# Mutating a nanobody against a Coleophoma nucleoside 2-deoxyribosyltransferase-like protein

The surface our nanobody covers on this Coleophoma nucleoside 2-deoxyribosyltransferase-like protein consists of a strand near the N-terminus, its flanking loops and one face of a neighbouring helix. Nothing here is measured in a lab: the structures are predicted, and each effect is judged from the computed interface.

Target sequence: MATSNFTIITATARAPIIQPSIFLAGAISGSWHKDLTNRLSHLPVTILNPLRTDWEAIGEEDIANPEFRKQTEWEMDMQAAADLVVIYFAPEKQAPVSLLELGVCAASRKGTAKEVVICCPKGYWKRGNVQMVCEQFRIKVTEDLEEFFQVVEERMRLLCEK

Starting nanobody: QVQLQESGGGLVQAGGSLRLSCAASEHTPNDDLSGWFRQAPGKEREFVAAIVSEIDFTYYADSVKGRFTISRDNAKRTQYLQMSSLKPEDTAVYYCAAAEEVTTVNSEEGYDYWGQGTQVTVSS

Folding the sequences together gives this model.
């Protein structure tokens, strides 16, 4: 029979989001964006992926730069629209923007159905702060990518059933 | 006006291989969605494969998974479909497609530009 749609929306495309949707937050590290996308590709979900191959073409990270503004506004809008936001804190990255994103998502989900799942392995330089925020806001924290992918896939599968 | 042109279609025996190419006539977008669809006589056009080059992601219809490989040569602005282990049920007109921005990858609505099609016929 006809298969349900699998959708990927990348920066800075604006298209109707077919729910359920997931936003892939976190620094570029290895292939985790691709690996998670593959893991979910059997489900009728929308992947919201901020990754760019032309990142250097954006130029200066400044509110006055229209390309930077377009990217960051897209990222914030997609995070707000997503049913699930996931953040991977790669141990070899400082990822200060990911720390901001965790704070915004944790606070804004309070009292809503929005879900947040974190992967923060041993070795991430601010792991303790991530752990404390997630404990305070009752956010699921995983410690390696395989656990992260399993939890995320199960959450998305359950969202597809609702 | 961007136009896509397929090449490489033809007659091939079951179990054989064929490589389709798709070139843009003018502008080839970077970080775009590229895809292949096919239509057998009397059937609706169906999704075959897609590549999202900006995230290096490939996606395949179940019927072709493991037998077909989509790729893109960004320097040549050309996308390819390598077909292996061909079956008579793969007989169809194959269409390449592209979009400037990535949206739905496995349905026609996600694609802005379409080729005219190339016939692939797989004999037993």
């Amino acid at each position: 029979m006809a298969t349900s749609n699998f959708t990927i929306i990348t920066a800075t495309a604006r298209a109707p989001i077919i729910q359920p949707s997931i936003f892939l937050a976190g620094a570029i590290s290895g292939s985790w964006h691709k690996d998670l996308t593959n893991r979910l590709s059997h489900l009728p979900v929308t992947i919201l992926n901020p990754l760019r191959t032309d990142w250097e073409a954006i130029g200066e990270e400044d509110i006055a730069n229209p390309e930077f503004r377009k990217q960051t506004e897209w990222e914030m809008d997609m995070q707000a629209a997503a049913d699930l936001v996931v953040i991977y804190f790669a141990p070899e990255k400082q990822a200060p923007v990911s720390l901001l994103e965790l704070g915004v998502c944790a606070a804004s989900r309070k009292g809503t159905a929005k879900e947040v799942v974190i992967c923060c392995p041993k070795g991430y330089w601010k792991r303790g702060n991530v752990q404390m925020v997630c404990e305070q806001f009752r956010i699921k924290v995983t410690e390696d990518l395989e656990e992260f992918f399993q939890v995320v896939e199960e959450r998305m599968r359950l969202l597809c059933e609702k | 006006q961007v136009q896509l042109q397929e090449s490489g279609g033809g007659l091939v025996q079951a179990g054989g291989s064929l490589r389709l190419s798709c070139a843009a006539s003018e502008h080839t977008p970077n970080d775009d969605l590229s895809g292949w669809f096919r239509q057998a006589p009397g059937k609706e056009r169906e999704f075959v494969a897609a590549i999202v080059s900006e995230i290096d992601f490939t996606y395949y219809a179940d019927s072709v998974k493991g037998r077909f490989t989509i790729s893109r040569d960004n320097a040549k602005r050309t996308q390819y479909l390598q077909m292996s282990s061909l079956k008579p049920e793969d007989t169809a007109v194959y269409y390449c497609a592209a979009a400037e921005e990535v949206t739905t990858v496995n349905s026609e609505e996600g694609y802005d530009y379409w080729g005219q099609g190339t016939q692939v016929t797989v004999s037993s």

Numbering runs sequentially along each chain and follows no antibody scheme. All mutations are in the binder.

At the start, CDR3 lies along the target's Asn5 to Ile8, with binder Glu101 reaching target Ala13. In CDR2, Phe57 and Tyr59 sit against target Phe6 and the helix, and Asp56 forms a salt bridge with target Lys34.

## Val105Leu

After Val105Leu, the binder is predicted to show a large gain in affinity over the starting design. Valine in this CDR3 position rests on target Phe6 and Ile8. Leucine keeps both, adds target Thr7 and makes a main-chain hydrogen bond with Phe6. Its longer aliphatic side chain probably fits this greasy patch more fully. We carry it forward.

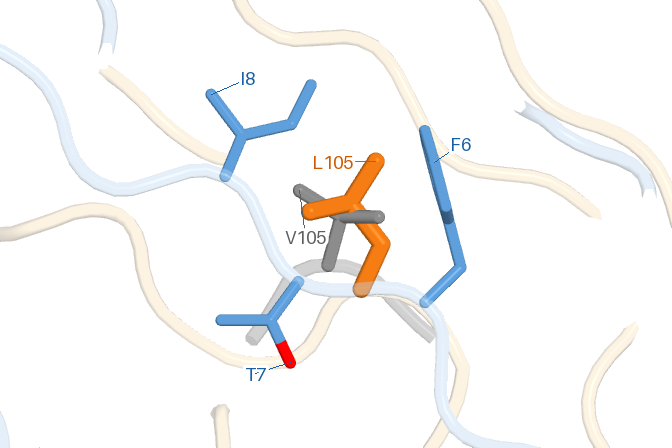
Val105Leu beside target Phe6, Thr7 and Ile8, with the old side chain gray, the new one orange and target residues blue. These views use one predicted model apiece and draw its polar contacts as dashes; the discussion ignores those that don't recur across predictions.

## Ile55Gln, Tyr59His, Glu101Ala and Thr103Ser

Following these mutations, the target is expected to be bound far worse than by the best design so far. The model cannot place the variant reliably. Previously, Ile55 lay against target Ile8, Tyr59 against Phe6 and Ser41, and Glu101 against Ala13, while Thr103 paired its backbone with Ile8. Losing nonpolar surface in CDR2 is a plausible cause, though no mutation is isolated.

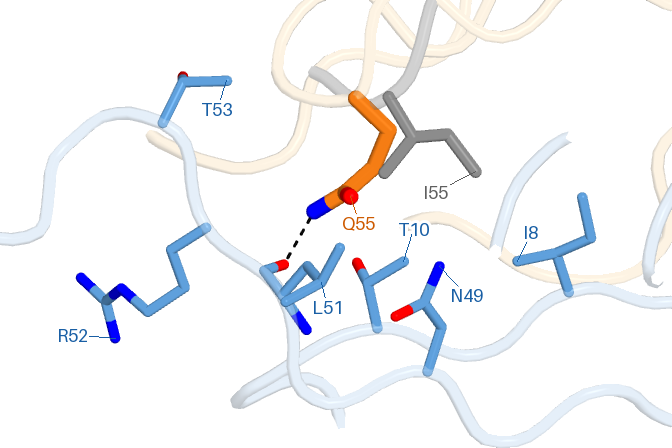
Ile55Gln with target Ile8, Thr10, Asn49 and Leu51 to Thr53.

## Asn30Ser, Asp32Asn, Glu54Ala and Glu101Gln

Relative to the best design so far, this set seems to favor complex formation in the model. Ser30, replacing an asparagine with no stable contact, grazes target Thr53 and Asp54. Position 32 goes from brushing target Thr10 to resting on Thr53. Position 54 shifts from target Thr53 to Leu51 and Arg52, and position 101 from Ala13 to Ala11 and Thr12, hydrogen bonding to the latter.

Binder Ile55 also moves from target Ile8 onto the helix, while the backbone hydrogen bonds of binder Asp56 and Thr103 disappear. Removing three carboxylates may make these loops cheaper to bury against a largely uncharged surface. All four mutations stay.

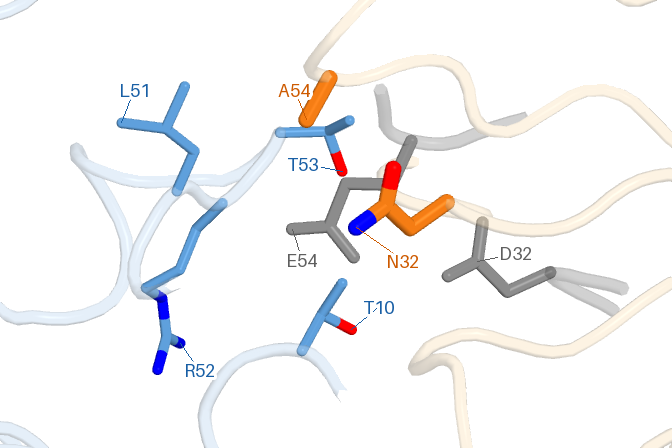
Glu54Ala and Asp32Asn with target Thr10, Leu51, Arg52 and Thr53.

## Asp31Leu, Ser34Met, Ser53Gln and Thr104Ile

This variant looks, by prediction, like a better binder than the best design so far. Gln53 in CDR2 settles against target Thr53, which serine only skimmed. In CDR1, Leu31 gives up aspartate's faint touch on that threonine, and position 34 makes no lasting contact before or after. Ile104 only brushes target Thr7 and Ile8, as threonine did. Such small changes do not clearly explain the gain. The set is kept.

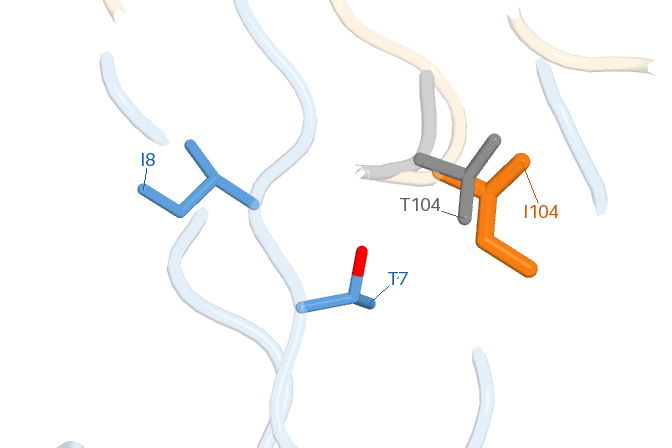
Thr104Ile next to target Thr7 and Ile8.

## Ile55Leu, Phe57Met, Tyr59Leu and Val102Leu

In silico, these mutations should sharply lower affinity, and no trustworthy pose emerges. In the best design so far, Ile55 contacts target His33, Thr37 and Leu51. Phe57 bridges the target's Phe6 and Ile8 to its helix at Thr37, Asn38 and Ser41, with Tyr59 also on Phe6. Val102 sits on target Ile8 and Thr10, hydrogen bonding to Thr10 through its backbone. Every replacement is hydrophobic, so shape probably matters too.

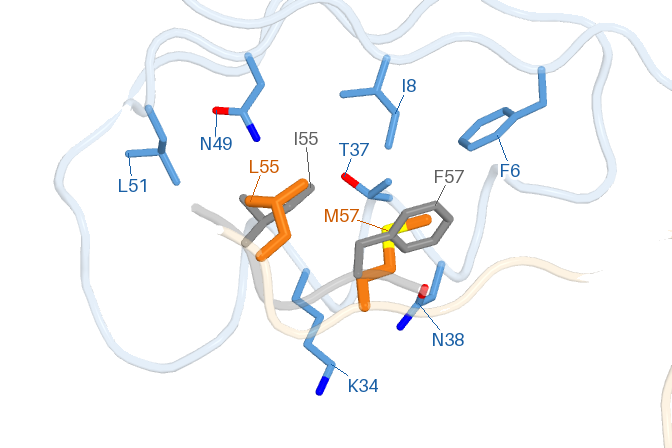
Phe57Met and Ile55Leu among target Phe6, Ile8, Lys34, Thr37, Asn38 and Leu51.

## Ser30Thr, Asn32Arg, Gln53Glu and Asp56Phe

With these in place, predicted binding falls steeply, and the model finds no dependable arrangement. Ser30, Asn32 and Gln53 had clustered around target Thr53, with hydrogen bonds from Ser30 to Thr53 and from Asn32 to target Thr10. The variant puts charges into this neutral cluster and removes Asp56's salt bridge to target Lys34. Either could be costly.

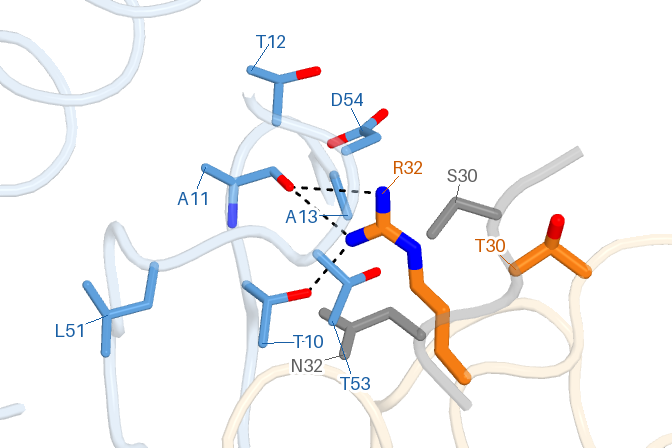
Asn32Arg and Ser30Thr near target Thr10 to Ala13, Leu51, Thr53 and Asp54.

## Asp56Tyr, Tyr59Arg, Val102Met and Leu105Tyr

After these mutations, the binder is expected to show a large loss in affinity relative to the best design so far. The pose is too uncertain to read. Tyr56 cannot form the salt bridge to target Lys34, Arg59 puts a charge where a ring met target Phe6, and Met102 and Tyr105 may crowd the strand that valine and leucine fitted.

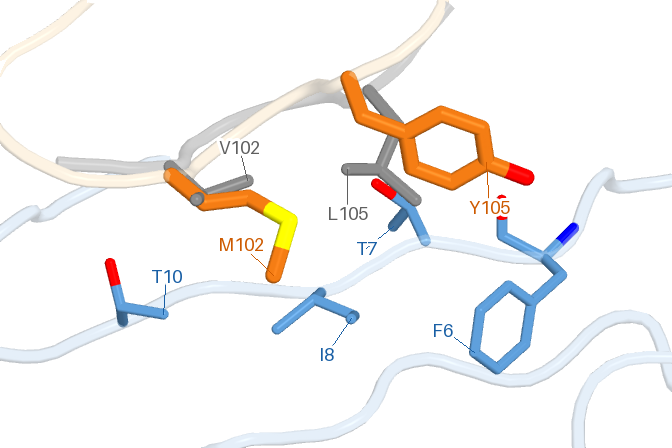
Val102Met and Leu105Tyr laid onto the earlier design's pose, with target Phe6, Thr7, Ile8 and Thr10.

## Val102Glu

Following Val102Glu, the target is predicted to be bound worse than by the best design so far. Glutamate still hydrogen bonds to target Thr10 but trades valine's contact with Ile8 for Ile9. Binder Ile55 picks up target Ile8 and Thr10, while Ser30, Asn32 and Gln53 lose their grip on target Thr53. A carboxylate seems a poor substitute for a compact nonpolar group here, even when it finds partners.

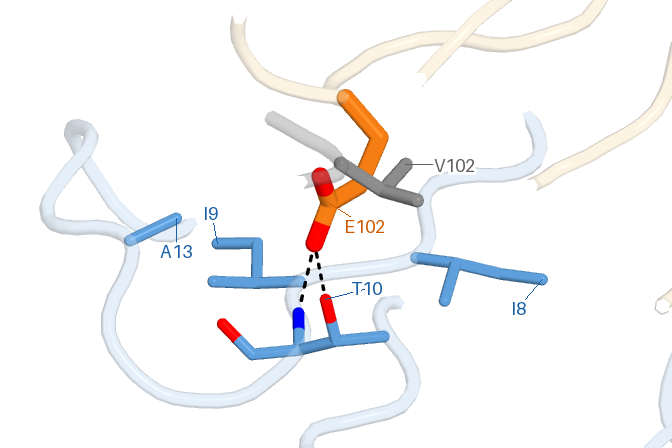
Val102Glu with target Ile8, Ile9, Thr10 and Ala13.

## Ser30Ile

Relative to the best design so far, Ser30Ile seems to leave modelled complex formation unaffected. Serine's hydrogen bond to target Thr53 gives way to packing against target Thr53 and Asp54. Either the two offset each other or this position contributes little. Serine stays.

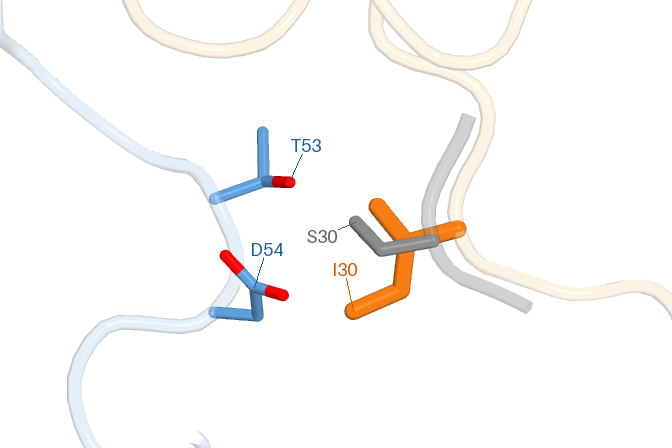
Ser30Ile beside target Thr53 and Asp54.

## Pro29Ser, Gln53Arg, Gln101Glu and Leu105Val

This variant looks like a far worse binder than the best design so far, as computed. Position 29 has no persistent contact either way, and Arg53 only grazes target Thr53. Glu101 loses glutamine's hydrogen bonds to target Thr10 and Ala11 and lies against Ala13. Val105 bonds to the backbone of target Phe6 and keeps Ile8, but no longer packs against Phe6 or Thr7. CDR3 slips toward its starting arrangement, and binder Ser30 and Asn32 lose their contacts with target Thr53.

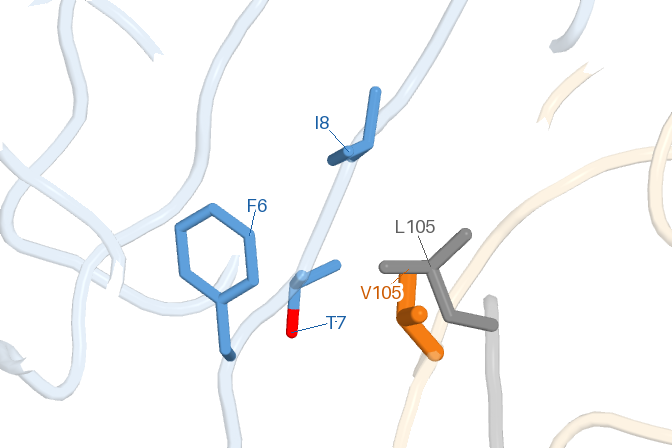
Leu105Val with target Phe6, Thr7 and Ile8.

## Ser30Gly, Gln53Trp, Ala54Ser and Gln101Glu

In silico, this combination should lower affinity. Gly30 and Trp53 retain only glancing contact with target Thr53, while Ser54 keeps alanine's place on target Leu51 and Arg52. Glu101 exchanges target Thr10 and Ala11 for hydrogen bonds to Thr12 and contact with Ala13. That shift or the looser hold on Thr53 could account for the loss.

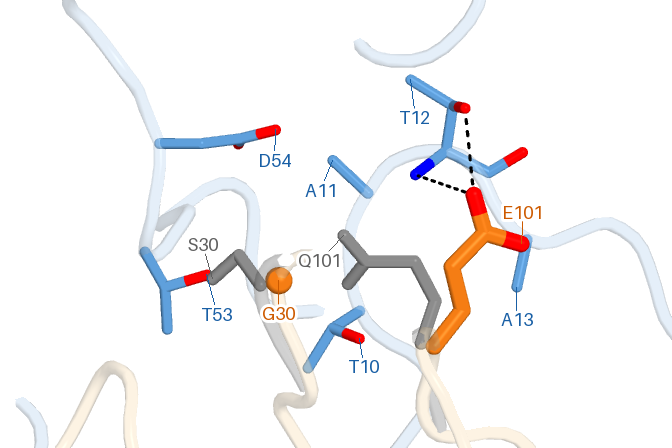
Gln101Glu and Ser30Gly with target Thr10 to Ala13, Thr53 and Asp54.

## Ala54Phe, Gln101Thr, Thr103Ser and Leu105Trp

With these in place, computed binding drops a long way. Phe54 keeps target Leu51 but swaps Arg52 for Thr53. Thr101 touches target Ala11 and Ala13 without glutamine's hydrogen bonds, and Ser103 loosens threonine's contact with target Ala15. Trp105 merely skims target Ser4, Phe6 and Thr7 and loses Ile8, suggesting that an indole is too bulky for leucine's seat.

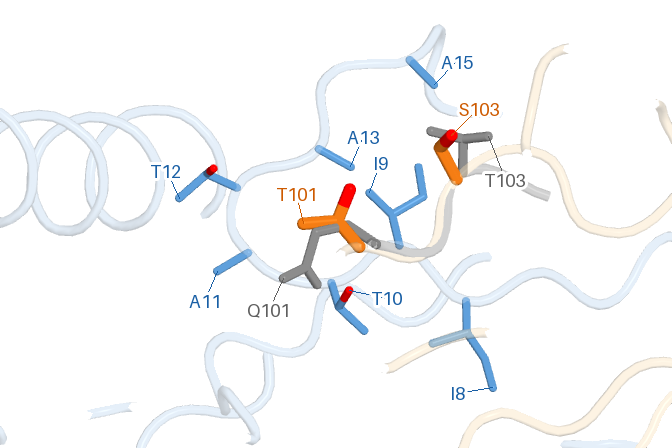
Gln101Thr and Thr103Ser along target Ile8 to Ala13 and Ala15.

## Ser30Thr, Asp56His, Phe57Leu and Tyr59Glu

After these mutations, we expect a large loss in affinity relative to the best design so far, and the model settles on no credible pose. Thr30 retains a hydroxyl, but CDR2 loses both the acid facing target Lys34 and the rings on target Phe6. Those losses are the likelier causes.

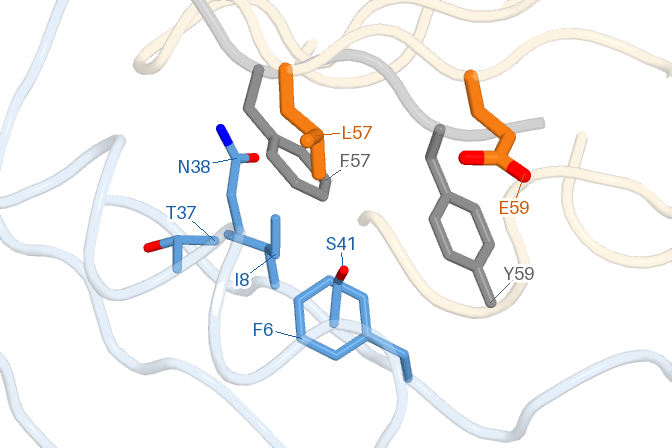
Phe57Leu and Tyr59Glu with target Phe6, Ile8, Thr37, Asn38 and Ser41.

## Ser30Gly, Leu31Ile, Gln101Glu and Leu105Val

Following this set, the target is modelled as bound far worse than by the best design so far. Gly30 loses target Thr53, and Ile31, like leucine, makes no regular contact. Glu101 again retreats to target Ala13, and Val105 again packs only against target Ile8. Binder Asn32, Gln53 and Ala54 also shed contacts. Both designs pairing Glu101 with Val105 fare much worse, consistent with the isolated benefit of leucine.

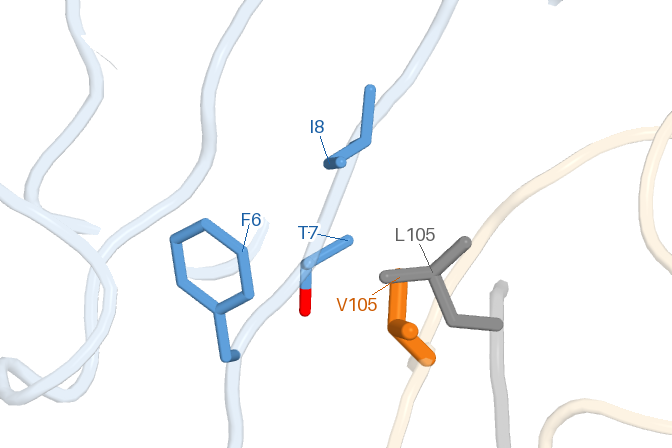
Leu105Val against target Phe6, Thr7 and Ile8.

## Asn32Thr, Ala54Trp, Gln101Trp and Thr103Ile

Relative to the best design so far, these mutations seem to strongly disfavor complex formation in the prediction, which offers no reliable pose. The amides that hydrogen bonded to target Thr10 are gone, Ile103 replaces the threonine on target Ala15, and tryptophan must fit where alanine met target Leu51 and Arg52. Lost bonds and crowding may both contribute.

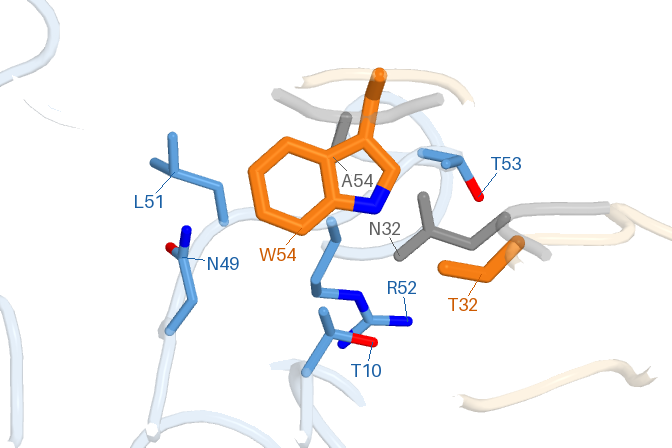
Ala54Trp and Asn32Thr near target Thr10, Asn49 and Leu51 to Thr53.

## Asp56Arg

The Asp56Arg variant looks like a worse binder than the best design so far in the model. Aspartate forms a salt bridge with target Lys34, whereas arginine hardly reaches it. Binder Thr103 gains a backbone hydrogen bond to target Thr7, apparently without compensating. Replacing attraction with like charges is the natural explanation.

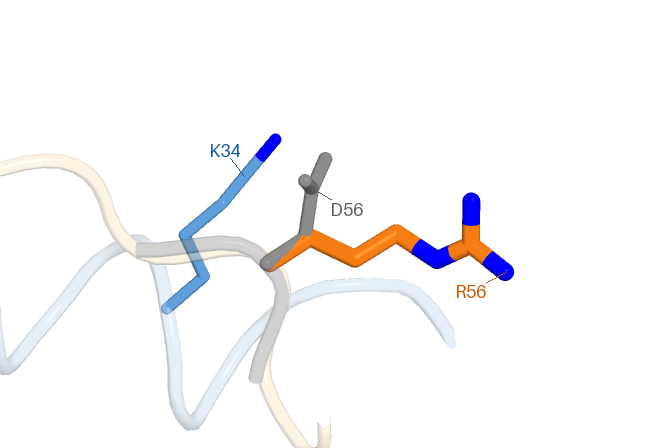
Asp56Arg opposite target Lys34.

## Ala54Met, Phe57Met, Tyr59Trp and Val102Ala

In silico, these mutations should greatly lower affinity. Met54 leaves target Leu51, keeps Arg52, reaches Thr10 and bonds to the backbone of Thr53. Met57 touches only target Lys34 and Thr37, abandoning Phe6 and Ile8, although Trp59 spreads over both. Ala102 loses target Thr10 and only brushes Ile8, and binder Ser30, Asn32 and Gln53 let go of target Thr53. The new contacts apparently cannot replace the old ones.

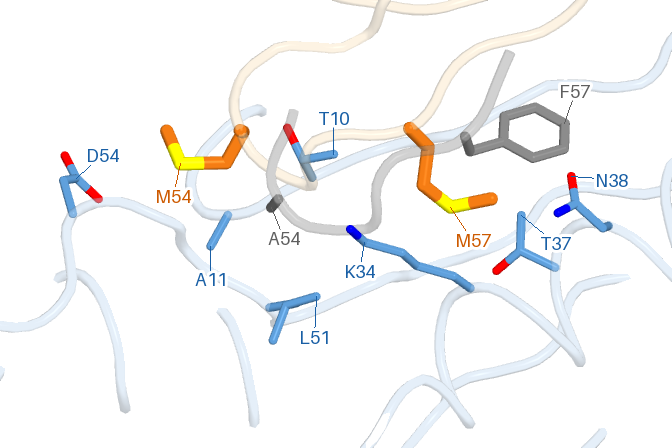
Phe57Met and Ala54Met with target Thr10, Ala11, Lys34, Thr37, Asn38, Leu51 and Asp54.

## The best design and what this target wants

The best design overall carries Val105Leu, then Asn30Ser, Asp32Asn, Glu54Ala and Glu101Gln, then Asp31Leu, Ser34Met, Ser53Gln and Thr104Ile. It is predicted to bind far better than the start, with a confidently modelled interface.

Final nanobody: QVQLQESGGGLVQAGGSLRLSCAASEHTPSLNLMGWFRQAPGKEREFVAAIVQAIDFTYYADSVKGRFTISRDNAKRTQYLQMSSLKPEDTAVYYCAAAEQVTILNSEEGYDYWGQGTQVTVSS

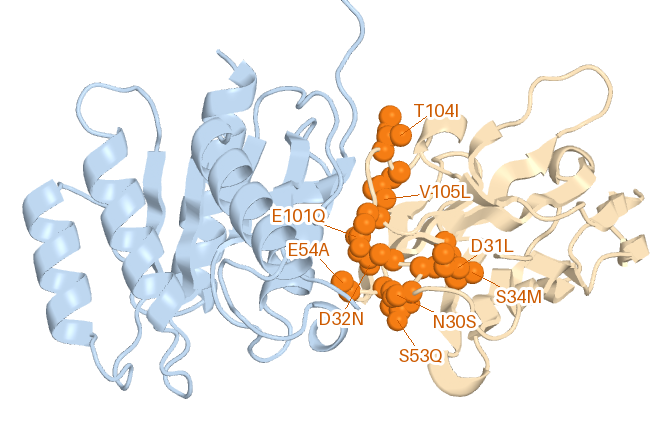
The final complex, with the target pale blue, the binder pale orange and side chains that differ from the start as orange spheres.

The predictions favor well-fitted nonpolar side chains over the target's Phe6 to Thr10, and an acid opposite its Lys34. Single mutations support leucine over valine at binder position 105, valine over glutamate at 102 and aspartate over arginine at 56. Position 30 accepts serine or isoleucine.

The remaining preferences rest on grouped mutations and are less certain. The predictions favor keeping binder Ile55 against the helix and aromatic Phe57 and Tyr59 on target Phe6. They also favor a small residue at binder position 54 and neutral amides at 32, 53 and 101, facing target Thr10, Ala11 and Thr53. They disfavor adding charge to that polar cluster, putting bulky rings at 54 or 105, and changing several of the hydrophobic anchors at once.